Nanobody substitutions against Enhancer of rudimentary homolog

The starting design is a 121-residue nanobody modelled against Enhancer of rudimentary homolog, with all three CDR loops resting on a site made of helices and adjoining loops. Structures and changes in binding are all computed predictions, and none is measured.

Target sequence: MSHTILLVQPTKRPEGRTYADYESVNECMEGVCKMYEEHLKRMNPNSPSITYDISQLFDFVDDLADLSCLVYRADTQTYQPYNKDWIKEKIYVLLRRQAQQAGK

Starting binder sequence: EVQLVESGGGLVQAGGSLRLSCAASGRLSRFSEVGWFRQAPGKERTFVARIDWYLGETYYADSVKGRFTISRDNAKNTVYLQMNSLKPEDTAIYYCAAEKYIIGAPNLDYWGQGTQVTVSS

Computed backbone of the complex, before any changes:
């Protein structure tokens, strides 16, 4: 369990920078997915449910000007920075694991 | 829609080698697991090998470890199964299969038509 700070820059304009914090890496990755899901809700407000594949999520992440996170390391009492590619890999692993646990 | 087409099967003597190819069309190329299953006459289909397309991680059934190698070619949208040191018990129809992860709905599974591999003693 590692406190995780997500850093988001949606466009090239720095005034749009924001952050969110989470109690774990997995909750942070779920937070990124939720960010995309809120985007889909805005684009499709009349849809009764949200469905997507990982490629759609990753295209959305790639379109962000920047995405990174800071993961707390209890052994050093410091935060380790991770970039967009690391975040995408962690999201992929999380979603694959969830699909396997659901019995496929 | 994704279509999978296998090729490279045939007749080979024990100890020989074959390379199977699975060409994929459509949306498979980024975020799917692609693999090989086989079915011997009168038996159930069993797992052989798979590769995670995004991460490149590979997995093998114990019966083929060290003899078979799965790989991919991103430019050709193709997955390969290199089969070395073939044994008569490797005789089967080999199927390419892919699984595409969908959030909010069941995953999509795709299967090829199969290619026959026959290993003579």
């Amino acid at each position: 369990m590692s406190h995780t700070i997500l850093l988001v820059q949606p466009t090239k304009r720095p005034e749009g920078r924001t952050y969110a914090d989470y109690e774990s890496v997995n909750e942070c990755m779920e937070g990124v997915c939720k960010m995309y899901e809120e985007h889909l809700k805005r684009m499709n407000p009349n849809s009764p449910s949200i469905t997507y594949d990982i490629s759609q999520l990753f295209d959305f992440v790639d379109d962000l000007a920047d995405l990174s996170c800071l993961v707390y390391r209890a052994d050093t009492q410091t935060y380790q920075p991770y970039n967009k590619d690391w975040i995408k890999e962690k999201i992929y692993v999380l979603l694959r694991r969830q699909a396997q646990q659901a019995g496929k | 829609e994704v279509q999978l087409v296998e090729s490279g099967g045939g007749l080979v003597q024990a100890g020989g080698s074959l390379r199977l190819s699975c060409a994929a069309s459509g949306r498979l190329s980024r975020f799917s697991e692609v693999g090989w299953f086989r079915q011997a006459p009168g038996k159930e289909r069993t797992f052989v090998a798979r590769i995670d397309w995004y991460l490149g991680e590979t997995y093998y059934a114990d019966s083929v470890k060290g003899r078979f190698t799965i790989s991919r070619d991103n430019a050709k949208n193709t997955v390969y199964l290199q089969m070395n040191s073939l044994k008569p018990e490797d005789t089967a129809i080999y199927y390419c299969a892919a699984e595409k992860y969908i959030i909010g709905a069941p995953n999509l599974d795709y299967w090829g038509q199969g290619t026959q591999v026959t290993v003579s003693s």

Numbering is sequential along each chain, with no antibody scheme. In CDR1, R30 forms a salt bridge with target D59. In CDR2, Y54 and L55 lie against target E89 and Y92, while D52 and E57 pair with target R96. CDR3 spans target Y52 to I54 and reaches target L95, R96, A99 and K104. Each mutant is built on the baseline, the best design so far, and compared with it. Substitutions are always in the binder.

1. Y101L replaces a CDR3 tyrosine that rests on target I54, R96 and A99. The predicted effect is stronger binding, and the mutant becomes the baseline. L101 contacts target Y92 and L95 and forms a backbone-to-backbone hydrogen bond with target I54. Binder Y54 also gains target I54, and binder L55 gains target V93. A side chain without a polar tip may settle better into this largely nonpolar patch.

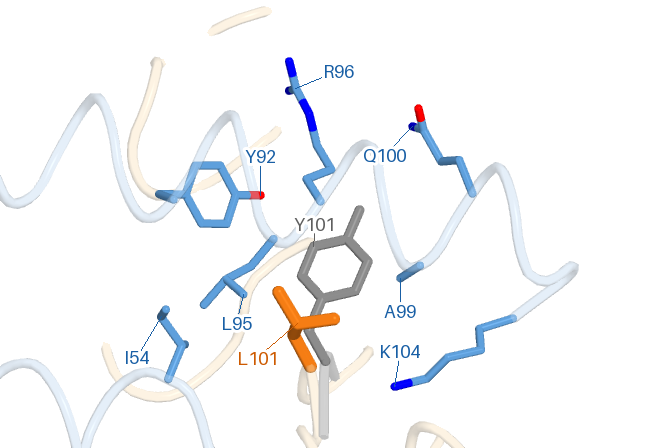
Y101L among target I54, Y92, L95, R96, A99, Q100 and K104, with the old side chain gray, the new one orange and the target blue. In every panel, a dashed line is a polar contact in that particular model; the description keeps to bonds found in a majority of the models.

2. R30I and S32A alter CDR1, where R30 touches target S55 and S32 lies on target Y92, hydrogen-bonding to it through the backbone. The predicted outcome is improved engagement, so both carry forward. I30 and A32 touch the same partners, the hydrogen bond goes, and binder R27 pairs with target D59. Less polar side chains may be easier to bury here, though neither substitution is tested alone.

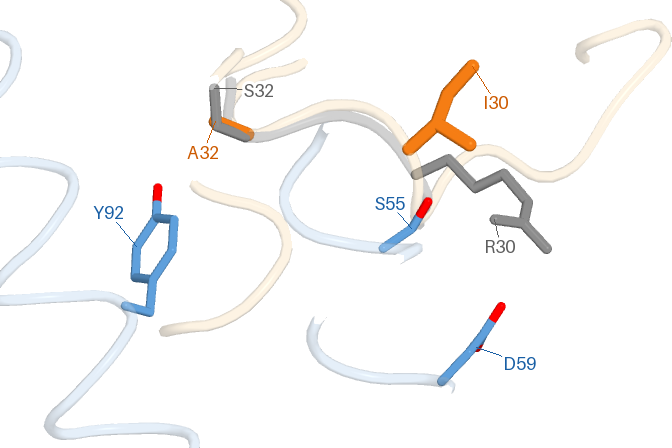
R30I and S32A with target S55, D59 and Y92.

3. L101W and I102L change neighbours in CDR3. L101 contacts target Y92 and L95 and bonds to the target I54 backbone, while the I102 backbone bonds to target K104. The mutant is predicted to be a poorer binder than the baseline and is dropped. W101 spreads over target I54, Y92, R96 and A99, and L102 meets target T51 and D53. Both hydrogen bonds disappear, which may outweigh the added packing.

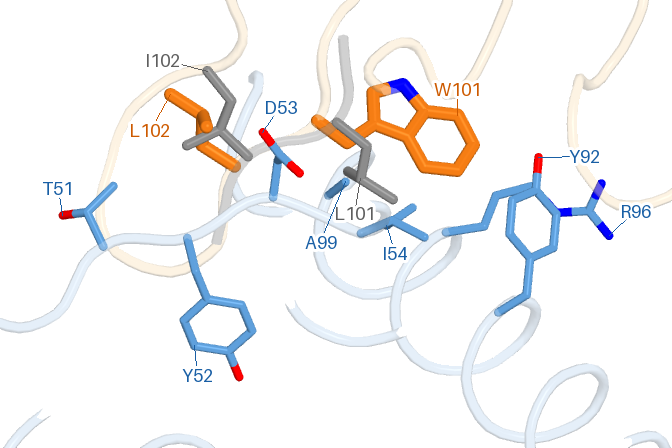
L101W and I102L with target T51, Y52, D53, I54, Y92, R96 and A99.

4. E33D shortens a CDR1 acid that has no consistent target contact. The computed interaction is weaker, and the baseline stands. Binder D33 and E99 both pair with target R96, but the positive binder R50 now sits close to that arginine too. Binder L101 loses its backbone bond to target I54 and its contact with target Y92. Repulsion and a disturbed CDR3 plausibly cost more than the salt bridges return.

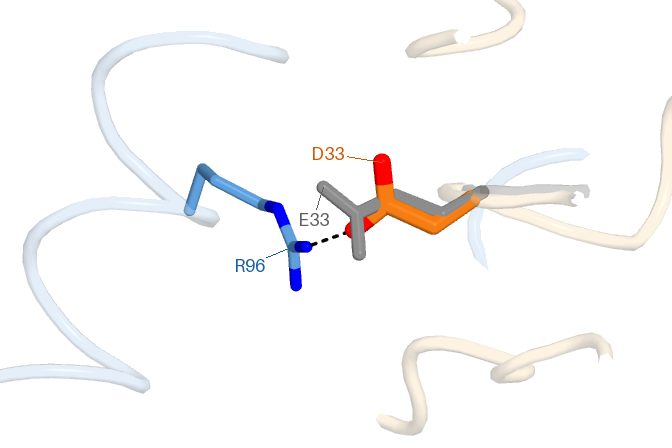
E33D with target R96.

5. I102V and N107D change two CDR3 residues that meet target K104, the first by a backbone hydrogen bond and the second by packing. Binding is expected to weaken, so neither is kept. V102 only grazes target Y52 and D53, and D107 only brushes target A99 and K104, without forming a salt bridge. A looser hold on the target's C-terminus may be responsible.

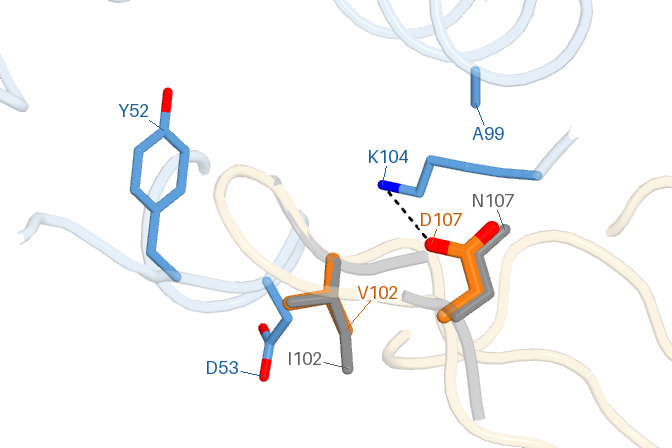
I102V and N107D with target Y52, D53, A99 and K104.

6. I103V trims a CDR3 residue that pairs backbones with target Y52 and sits against target Y52 and L95. The modelled outcome is better engagement, and this becomes the baseline. V103 retains all those contacts, and binder L101 now also nestles against target I54. Valine keeps the beta branching that favors an extended backbone, and its smaller size may let the loop sit closer.

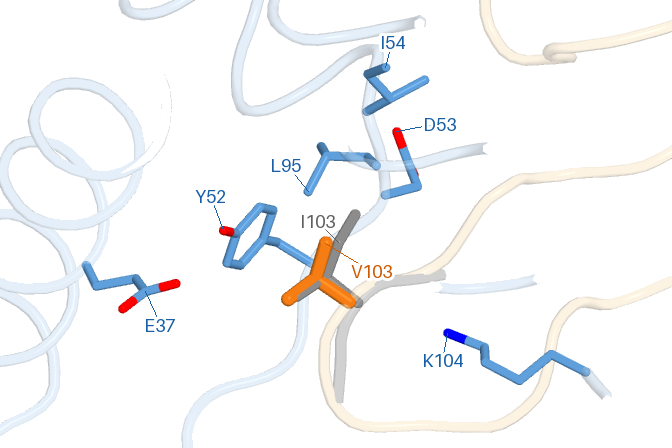
I103V with target E37, Y52, D53, I54, L95 and K104.

7. Y54F and V103Y come together. In CDR2, Y54 touches target I54, F58 and Y92, while V103 touches target Y52 and L95. The mutant is predicted to be a far poorer binder and is set aside. F54 trades target I54 for K88 and E89. Y103 keeps its backbone pairing but loses target L95. A ring may be too bulky at 103, although the missing hydroxyl at 54 could also matter.

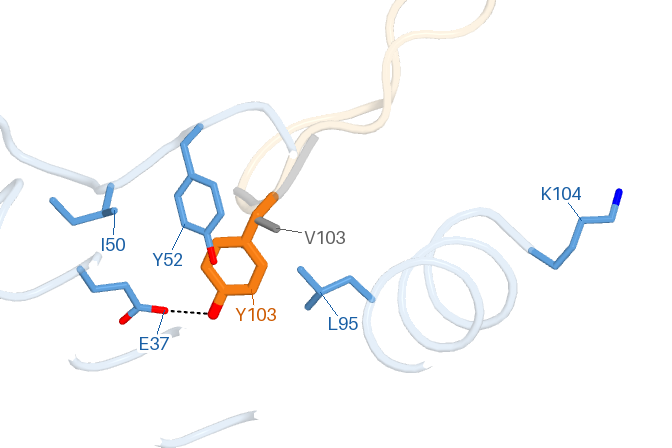
V103Y with target E37, I50, Y52, L95 and K104.

8. W53I replaces a CDR2 residue with no lasting target contact, and L101F enlarges one that rests on target I54, Y92 and L95. Relative to the baseline, the computed interaction is stronger, and both are adopted. I53 likewise has no stable partner. F101 keeps the backbone bond to target I54 and covers target L95, R96 and A99. Target R96 switches from binder D52 and E57 to binder E99. The phenyl ring may fit the helix face well, but its share cannot be separated from that of W53I.

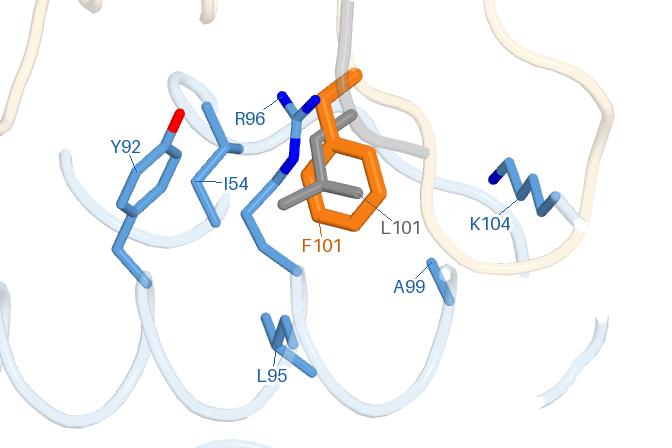
L101F with target I54, Y92, L95, R96, A99 and K104.

9. F101W enlarges the ring lying on target L95, R96 and A99. The predicted effect is much weaker binding, so F101 stays. W101 keeps those contacts and adds packing against target I54 and Y92. However, its backbone bond to target I54 is lost, as is the one from binder I102 to target K104. The indole probably takes up too much room for the main chain to lie in place.

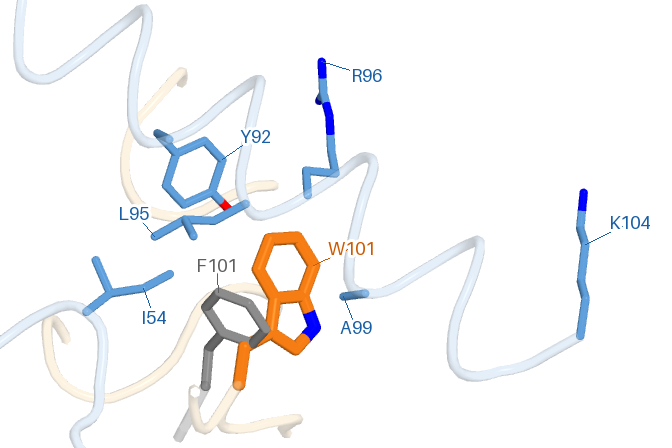
F101W with target I54, Y92, L95, R96, A99 and K104.

10. A32P puts proline where alanine touches target Y92. The predicted outcome is a large loss of engagement, and the baseline is unchanged. P32 still touches target Y92 and adds a backbone hydrogen bond to it, but the bonds from binder F101 to target I54 and binder A105 to target K104 vanish. Proline's rigid ring may reshape CDR1 enough to displace CDR3.

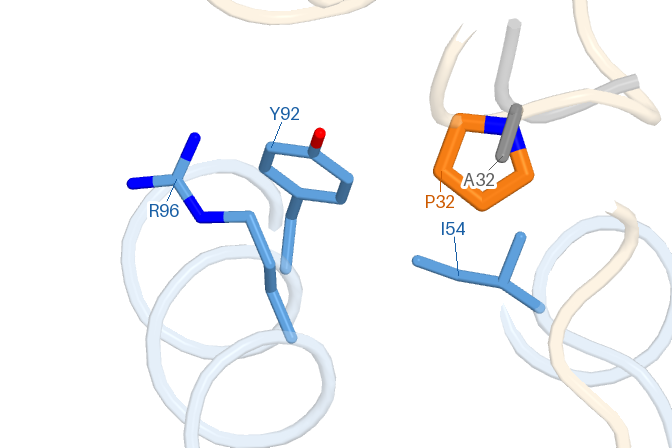
A32P with target I54, Y92 and R96.

11. I102L and A105L alter two CDR3 residues whose backbones bond to target K104, with A105 also touching target T51. The mutant is expected to be a much poorer binder and is discarded. L102 lies on target D53 and L105 on target T51, but neither bonds to target K104, and binder F101 loses its pairing with target I54. The loop seems unable to accommodate both leucines in its previous shape.

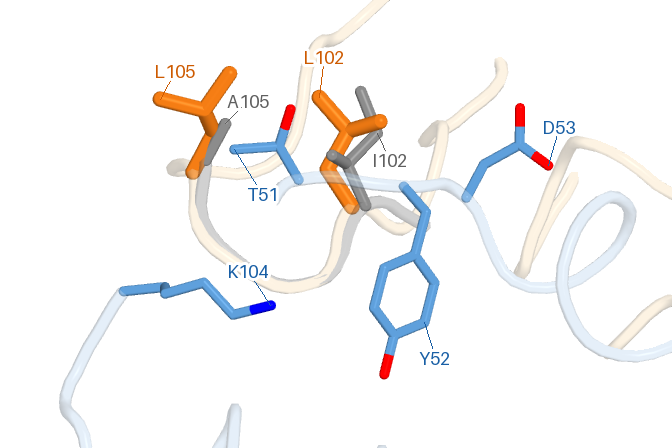
I102L and A105L with target T51, Y52, D53 and K104.

12. A32F and A105R enlarge two alanines, the first against target Y92 and the second against target T51 and K104. The modelled interaction is far weaker, so both alanines remain. F32 reaches target I54, Y92, L95, R96 and A99, while R105 hardly meets target T51 and loses the bond to target K104. F32 may compete with binder F101 for the same patch, though the arginine could be just as costly.

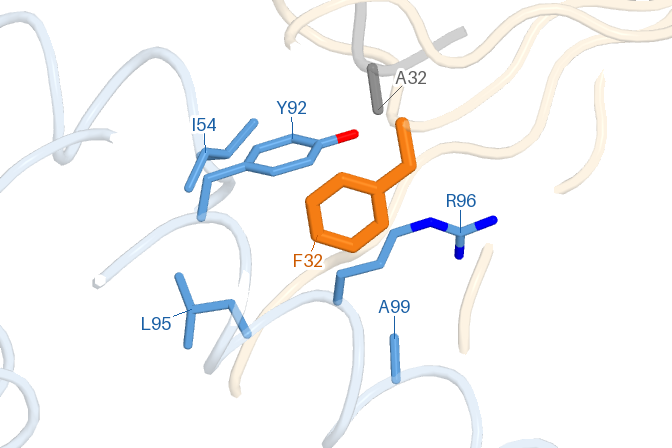
A32F with target I54, Y92, L95, R96 and A99.

13. F101S removes the ring on target L95, R96 and A99, and A105Y adds one beside target T51 and K104. Binding is predicted to weaken greatly, and neither carries forward. S101 touches target I54 and hydrogen-bonds to target R96, but its backbone pairing is gone. Y105 keeps only target T51. Lost nonpolar cover and lost backbone bonds are both plausible causes.

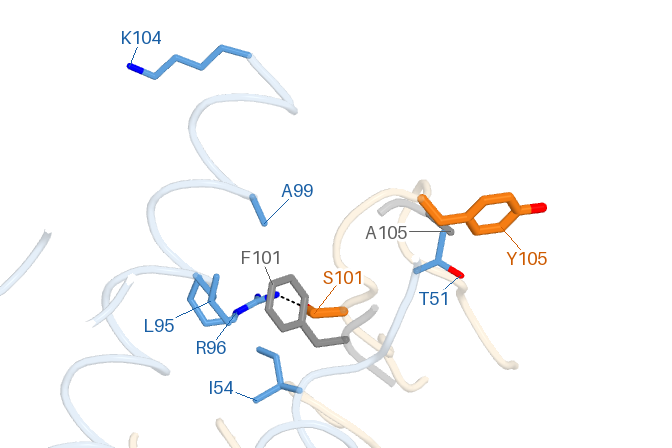
F101S and A105Y with target T51, I54, L95, R96, A99 and K104.

14. S29T changes a CDR1 residue that skims target I54 and S55, and Y54R replaces the ring on target I54, F58 and Y92. The computed outcome is a loss of engagement, and the baseline holds. T29 stays just as peripheral, while R54 keeps target F58 and Y92 but loses target I54. A charged, flexible chain may suit this hydrophobic patch less well, though the pair leaves the cause open.

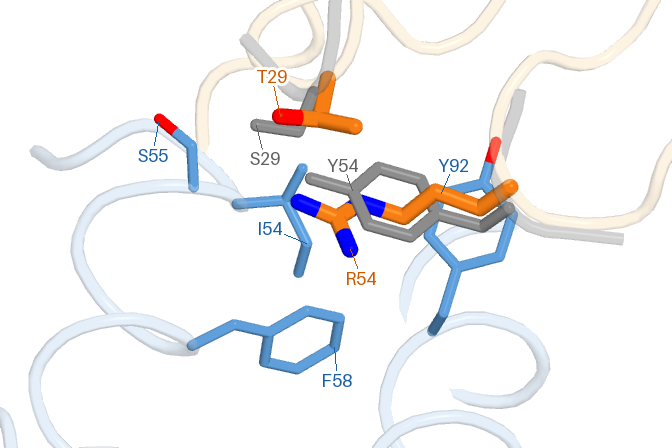
Y54R and S29T with target I54, S55, F58 and Y92.

15. Y54D and L55H make CDR2 more polar, where Y54 covers target I54, F58 and Y92 and L55 covers target E89, Y92 and V93. The prediction is a far poorer binder, which is not kept. The nanobody shifts on the target. D54 touches target F58 and pairs with target K88, while H55 meets target K88 and E89 and bonds to the target D85 backbone. Both leave target Y92, and the polar contacts apparently do not make up for the lost packing.

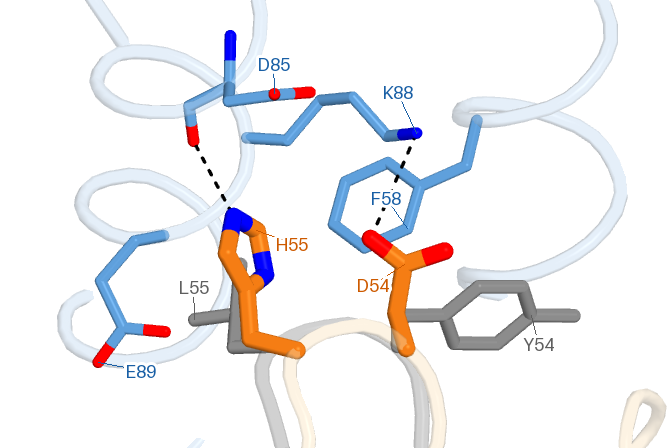
L55H and Y54D with target F58, D85, K88 and E89, the old binder laid onto the new pose.

16. L55W enlarges the residue on target E89, Y92 and V93, and F101Y adds a hydroxyl to the ring on target L95, R96 and A99. Relative to the baseline, the predicted interaction is far weaker, and both are dropped. W55 trades target V93 for F58 and K88, and binder Y54 loses target I54 and Y92. Y101 keeps its backbone bond but leaves target L95 and A99. Crowding in CDR2, a poorly placed hydroxyl, or both could explain this.

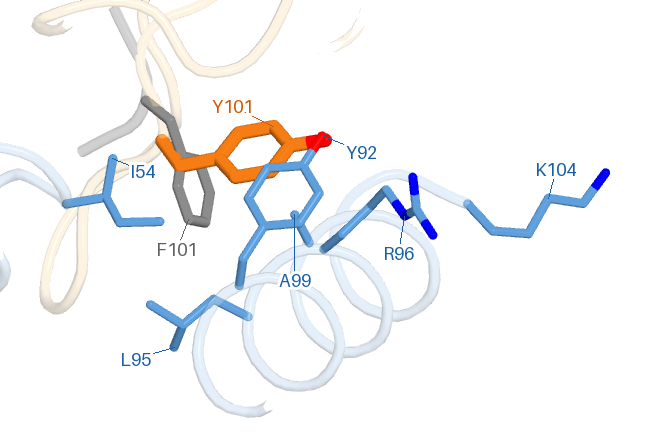
F101Y with target I54, Y92, L95, R96, A99 and K104.

The best design overall is mutant 8, which differs from the start by R30I, S32A, W53I, Y101F and I103V. It is predicted to bind far better than the starting design, and its interface is modelled with confidence.

Final binder sequence: EVQLVESGGGLVQAGGSLRLSCAASGRLSIFAEVGWFRQAPGKERTFVARIDIYLGETYYADSVKGRFTISRDNAKNTVYLQMNSLKPEDTAIYYCAAEKFIVGAPNLDYWGQGTQVTVSS

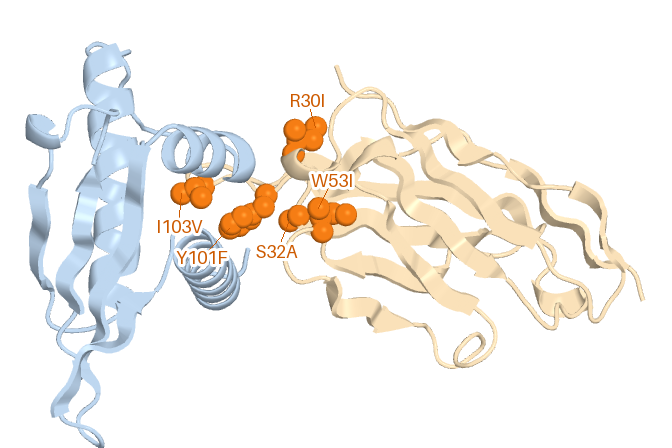
The whole final complex, with the target pale blue, the binder pale orange and side chains that differ from the start as orange spheres.

The predictions favor a CDR3 whose main chain lies close along the target. Binder 101 and 103 pair with the backbones of target I54 and Y52, and the backbones of binder I102 and A105 bond to target K104. Binder 101 does best with a nonpolar side chain of moderate size, leucine or, in the best design, phenylalanine against target L95, R96 and A99. Valine is preferred at binder 103.

In CDR2, the favored residues are Y54 and L55, which together cover target I54, F58, Y92 and V93, with binder D52 hydrogen-bonding to target Y92. In CDR1, a small A32 sits beside that same tyrosine. Salt bridges from binder R27 to target D59 and binder E99 to target R96 accompany this packing.

The clearest things to avoid in the binder are tryptophan at 101, proline at 32 and aspartate at 33, each tested alone. Paired substitutions also argue, less directly, against charge at 54, polar side chains at 101, changes at 102, and bulk at 32, 55, 103 or 105. Extra side-chain contacts or salt bridges do not improve predicted binding here when they come at the expense of the CDR3 backbone bonds.